# Side-chain swaps in a minibinder against mouse growth/differentiation factor 3

The target is growth/differentiation factor 3 from Mus musculus.

Target sequence: AAISVPKGFCRNFCHRHQLFINFQDLGWHKWVIAPKGFMANYCHGECPFSMTTYLNSSNYAFMQALMHMADPKVPKAVCVPTKLSPISMLYQDSDKNVILRHYEDMVVDECGCG

Starting minibinder: SEIMRHIALSAKKMAKKMSKKERKEFEKLLDEVAKEKDPKKAEALIAEYARKHPEMFMAYLVFYLAYRSLSPEQRKRMIRIYKRYMSQ

Predicted complex (target, then binder):
């Protein structure tokens, strides 16, 4: 039997999911020296009004949920990143130069409804 | 559809961050990909642009991942959407 979800938590509620981007699978490893991949992750899940205070949600997302209940034209909150991290990449450009670059907002650290 | 709406929002956001020169370069890729009948060759073109233009790495990676996940009809729609925003 499947392991039951704890009371007050549902597996389909907004949370972070792991996703590793492997440069070898993309064929980009031929010029990306390091890293070999990175844990990009993604946010996915439902943002129900009843759980907005328990999901890592902004005050705005809670207010938006209330407004949606009153007027369906107001869109529901969606599951989005609330904290992001950078990566550094070492790569060889087409001129054979080795370049180190810092890329912001490449890794999802936390998700919430907003 | 919902996925095309998300693609349009992403393309709009990315285009706003690009210079006119960067948008023109992206547009060149879009034209090349639109002409390419073999999806594997199209993927290689996108990867080559990512390598040539490290300042736009994230934009090309996002486009690449989207291209791989979409049907041929959705790819055509995505290309039209991207061209609209890159040409502004």

Every structure here is a computed model of target and binder, and every binding outcome is predicted from such models rather than measured.

## Helix 4 of the binder and the loop before it

Step 1 makes the swap F57→M in the binder's helix 4. The parent, meaning the best design so far, is the starting sequence, which has no reliable placement on the target, so F57 has no contacts to describe. Predicted binding stays just as poor. The variant also lacks a clear placement, and F57 is retained.

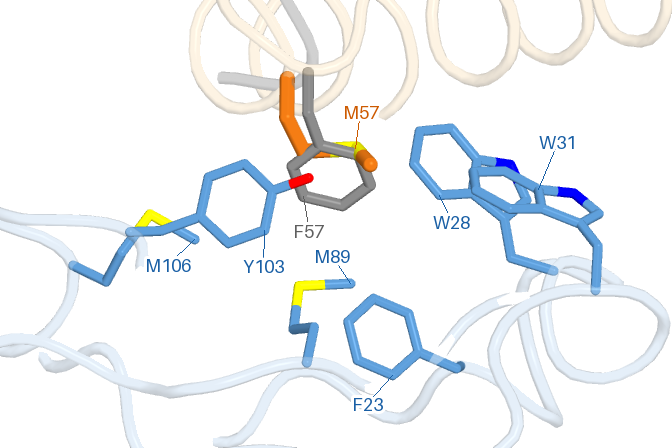
The binder's F57→M swap, with the old side chain in gray, the new one in orange, and target residues F23, W28, W31, M89, Y103 and M106 in blue. Only one of the repeated predictions is pictured each time, with dashes for its possible hydrogen bonds; only those that persist from model to model count as bonds in the text.

Step 2 changes the neighboring binder residue, M58→P, where the old contacts are likewise unknown. Computed binding goes up sharply, and this design becomes the parent. The binder now takes a defined position, with P58 against the target's Y103 and M106. Proline restricts the backbone and is often tolerated near the start of a helix, so it may set the local geometry while offering a compact nonpolar surface.

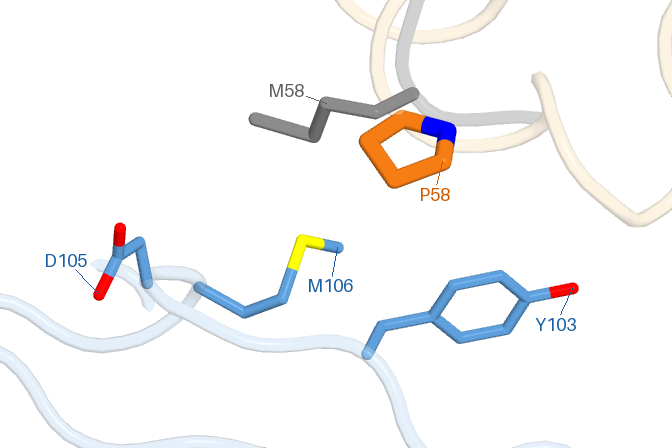
M58→P on the binder, beside target residues Y103, D105 and M106.

Step 3 combines R51→K, P54→K and F57→S. In the parent, R51 of helix 3 lies against the target's W31 and hydrogen-bonds to its backbone at Q92 and D93. The loop residue P54 touches target Y91 and R101, and its backbone hydrogen-bonds to Y103. F57 sits among the target's F23, W28, W31, M89 and Y103.

The variant is expected to be a far weaker binder and is dropped. It no longer docks in a reliable way. Putting a small polar serine into so hydrophobic a patch is a plausible cause, although either lysine could contribute.

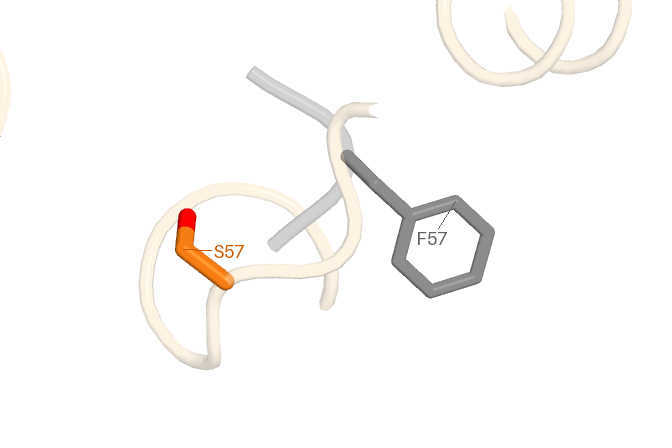
F57→S, with the old binder laid onto the new pose and no target residue near enough to draw.

Step 4 tries R51→E, F57→A and L61→I. Binder R51 and F57 make the contacts just described, and L61, a turn further along helix 4, rests on the target's W28 and F38. The swaps are predicted to impair binding, so the parent stands.

E51 still touches target W31 but forms no hydrogen bonds to the target backbone, A57 reaches only W28 and Y103, and I61 keeps leucine's partners. Nearby contacts shift, and the binder's Y64 loses its hydrogen bond to the backbone of target L26. Poorer filling of the hydrophobic patch and the missing hydrogen bonds may both matter.

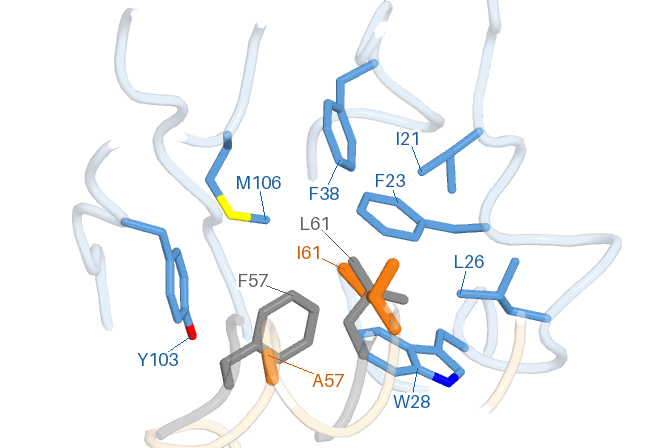
F57→A and L61→I on the binder, with target residues including F23, W28, F38 and Y103.

## Binder positions around the target's W28 and W31

Step 5 pairs R51→Q with Y60→F. Binder R51 spans the target's W31, Q92 and D93, while Y60 only grazes its W28. Computed binding goes up slightly, and both swaps are carried forward.

Q51 lies against target W31 and D93 and keeps the hydrogen bond to the Q92 backbone, while F60 remains at the edge of W28. A neutral amide seems able to stand in for arginine here, but the small gain cannot be assigned to either swap.

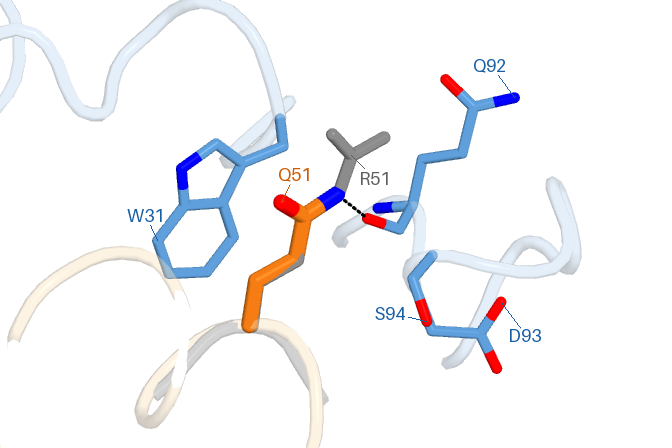
The binder's R51→Q near target residues W31, Q92, D93 and S94.

Step 6 introduces L61→I, Y64→L and M78→L. The parent's L61 contacts target W28 and F38, and its Y64 covers target L26 and W28 while hydrogen-bonding to the L26 backbone. M78, in binder helix 5, has no lasting contact with the target. This set is expected to reduce affinity and is not kept.

I61 and L64 touch the same partners as before, but leucine cannot supply tyrosine's hydrogen bond. The binder's Q51 also lets go of target Q92 and D93. These losses may outweigh the gains elsewhere, which include a salt bridge from binder R68 to target D25.

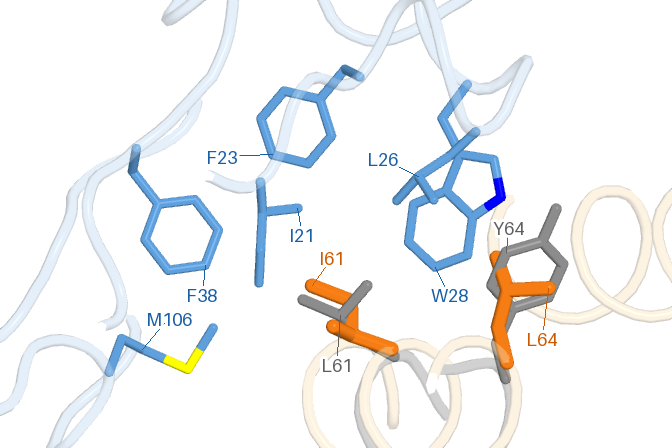
L61→I and Y64→L on the binder, with target residues including L26, W28 and F38.

Step 7 makes Q51→V, P54→V and F60→L. Binder Q51 meets the target's W31, Q92 and D93, P54 meets its Y91, R101 and Y103, and F60 brushes its W28. Computed binding goes down steeply, and the parent is unchanged.

The modeled complex is too uncertain to show new contacts. Valine lacks glutamine's amide and proline's constrained backbone, so it might disturb both the end of helix 3 and the loop, though the leucine cannot be excluded as a cause.

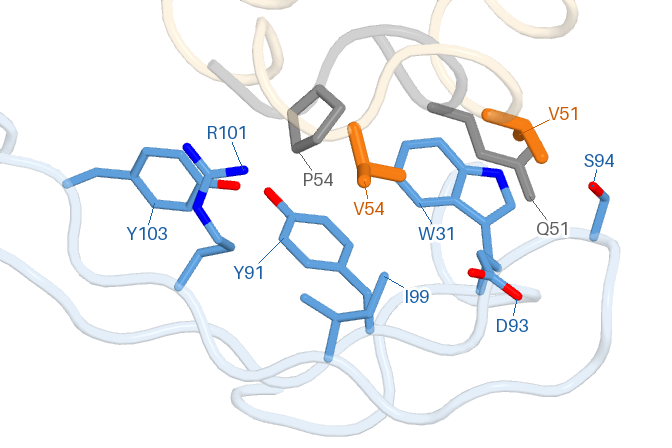
The binder's P54→V and Q51→V, with target residues including W31, Y91, D93, R101 and Y103.

Step 8 brings together K17→R, F57→Y and P58→M. K17, in binder helix 1, only just reaches target D105. F57 occupies the hydrophobic patch around the target's tryptophans, and P58 rests on its Y103 and M106. The swaps are predicted to impair binding severely and are discarded.

A defined placement is lost again. The return of methionine at 58 is a likely reason, since it undoes step 2, and burying a tyrosine hydroxyl at 57 could add to the cost.

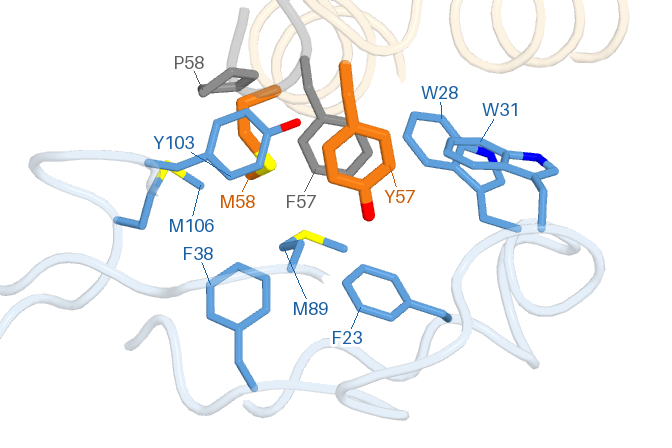
F57→Y and P58→M on the binder, among target residues including W28, W31, M89, Y103 and M106.

Step 9 alters helix 3 with L45→I, A47→S and Q51→R. Binder L45 makes no persistent target contact, A47 touches target W28, and Q51 engages target W31, Q92 and D93. Predicted affinity is essentially unchanged, so the parent stays.

S47 adds a hydrogen bond to target W28. R51 lies against target W31 and S94 without the backbone hydrogen bond, and binder L65 loses touch with target L26. The gains and losses may simply cancel.

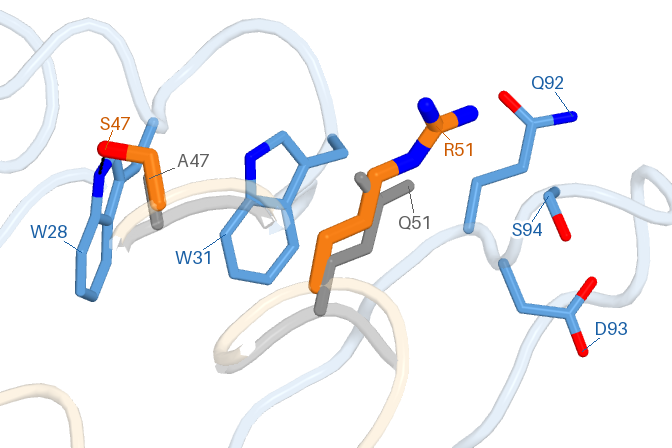
The binder's Q51→R and A47→S, with target residues W28, W31, Q92, D93 and S94.

## The target-facing side of helices 3 and 4

Step 10 tests K13→A, F57→I and P58→A. K13, in binder helix 1, has no steady partner on the target. F57 contacts the target's F23, W28, W31, M89 and Y103, and P58 its Y103 and M106. The result is expected to be a weaker binder and is set aside.

I57 keeps phenylalanine's partners except target F23, while A58 touches only target M106. Binder Q51, P54 and L65 also lose some packing. Removing the proline may loosen this region, but the step does not separate that effect from the other swaps.

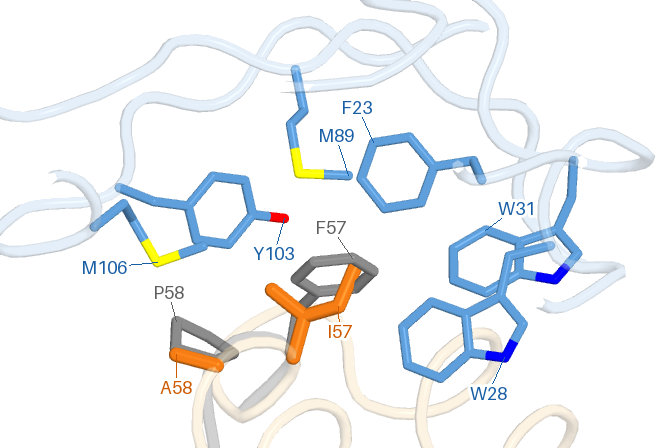
F57→I and P58→A on the binder, with target residues F23, W28, W31, M89, Y103 and M106.

Step 11 replaces three aromatic residues of helix 4 through F57→A, F60→Y and Y64→L. In the parent, F57 fills the hydrophobic patch, F60 skims target W28, and Y64 holds target L26 and W28. These swaps are expected to reduce affinity greatly, and none is retained.

No dependable complex emerges. A57 and L64 each appeared earlier in a design that still docked despite weaker predicted binding, so shrinking both side chains together may remove too much of the surface around target W28.

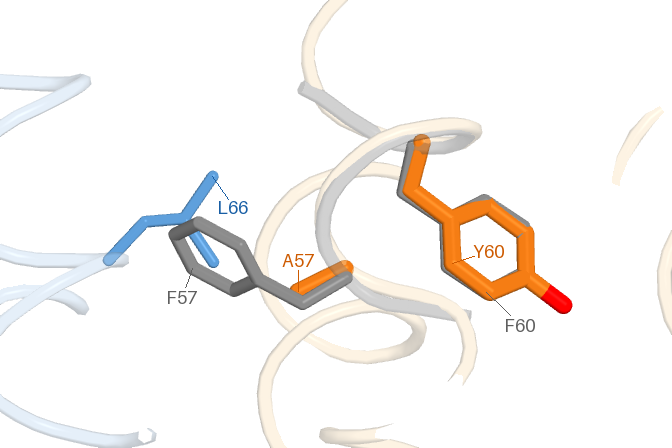
The binder's F57→A and F60→Y, with the old binder laid onto the new pose and target residue L66 drawn.

Step 12 combines L45→I, A47→S and Y64→H. Binder L45 has no regular target contact, A47 leans on target W28, and Y64 touches target L26 and W28 with a hydrogen bond to the L26 backbone. The combination is predicted to improve binding and becomes the parent.

S47 now hydrogen-bonds to target W31, and H64 to target W28, while still lying against L26 and W28. Binder F57, F60 and L61 gain packing on target M106, W28 and I21, respectively. Tryptophan has a ring NH as well as a broad nonpolar face, so polar partners at the edge of the patch plausibly suit it. The same helix 3 swaps brought no gain in step 9, which points toward H64, although that design also differed at 51.

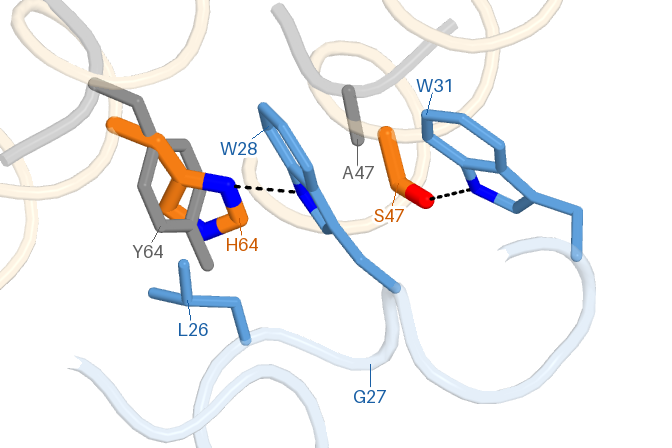
Y64→H and A47→S on the binder, beside target residues L26, G27, W28 and W31.

Step 13 applies Q51→E, E55→D and H64→Y. Binder Q51 touches target W31 and hydrogen-bonds to the Q92 backbone, the loop residue E55 hardly reaches target R101, and H64 engages target L26 and W28. Computed binding goes down, leaving the parent in place.

D55 forms a salt bridge with target R101, but E51 and Y64 lack the hydrogen bonds of the residues they replace, and binder S47 switches from target W31 to W28. As in step 4, a charged glutamate has no side-chain donor to offer the target backbone, which may explain part of the decline.

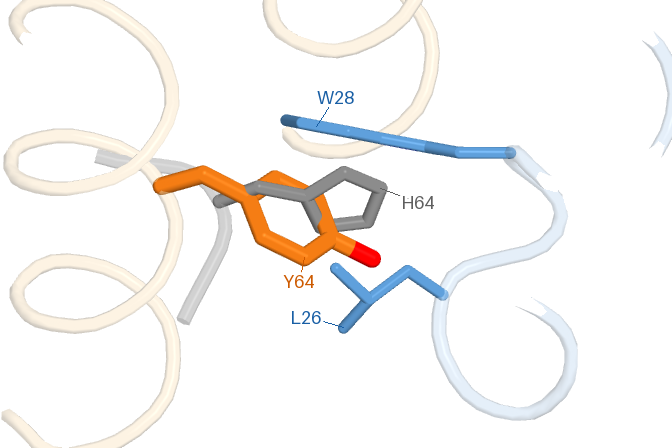
The binder's H64→Y next to target residues L26 and W28.

Step 14 makes E25→I, K35→A and F57→I. E25 and K35, both in binder helix 2, have no sustained target contact, while F57 touches the target's F23, W28, W31, M89, Y103 and M106. The swaps are expected to enhance affinity, and all are kept.

I57 contacts target W28, W31, M89 and Y103, giving up F23 and M106. Binder R68 gains packing against target D25, and H64 keeps its hydrogen bond to target W28 but no longer packs against it. The contacts do not readily explain the gain, to which the helix 2 swaps might contribute indirectly. Isoleucine is at least compatible with position 57, which strengthens the suspicion that P58→A was the liability in step 10.

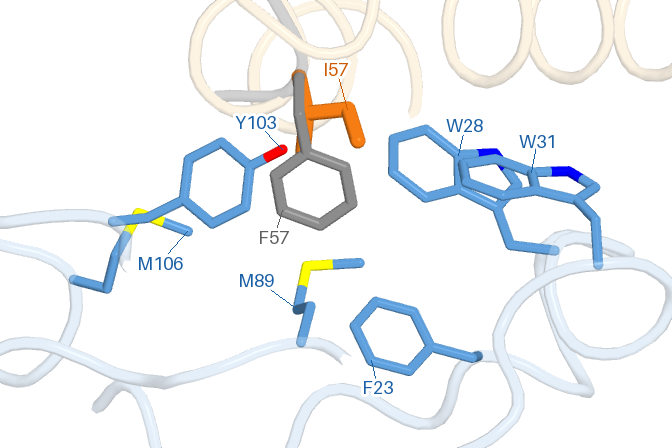
F57→I on the binder, with target residues F23, W28, W31, M89, Y103 and M106.

## The interface as a whole

The design from step 14 is the best overall and is expected to be a far stronger binder than the start, with a confidently modeled interface. It carries E25→I, K35→A, L45→I, A47→S, R51→Q, F57→I, M58→P, Y60→F and Y64→H.

Final sequence: SEIMRHIALSAKKMAKKMSKKERKIFEKLLDEVAAEKDPKKAEAIISEYAQKHPEMIPAFLVFHLAYRSLSPEQRKRMIRIYKRYMSQ

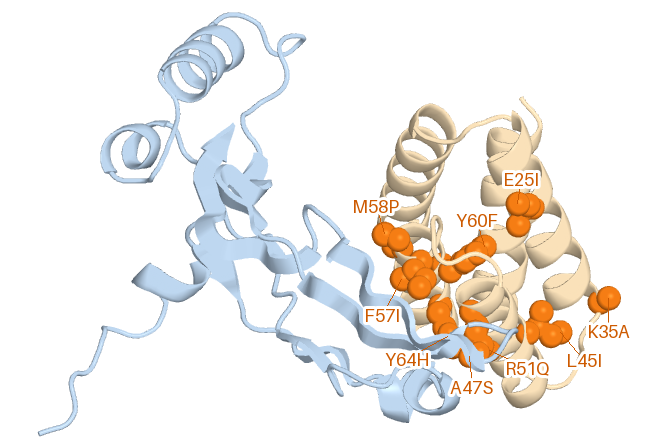
The whole final complex, with the target in pale blue, the binder in pale orange, and side chains that differ from the start as orange spheres.

The predictions favor a binder that covers the target's W28, W31 and their hydrophobic neighbors with a nonpolar helical face. The clearest preference is proline at binder position 58, against target Y103 and M106, the only swap with a predicted benefit shown on its own. Position 57 suits a substantial hydrophobic side chain, isoleucine or phenylalanine. The binder's A50, F60, L61 and L65 extend this surface across the tryptophans to target I21, L26 and F38, while P54 seats the loop against target Y91 and Y103.

Around that core, the models favor hydrogen-bonding groups on the binder: serine at 47 for target W31, glutamine at 51 for the Q92 backbone (arginine is also tolerated at this position), histidine at 64 for W28, and arginine at 68 for the D25 backbone.

With the caution that most swaps came in groups, the predictions argue against replacing P54 or P58, against alanine or serine at 57, against glutamate at 51 and against leucine at 64. They also disfavor giving up established hydrogen bonds and packing in exchange for a salt bridge at the rim.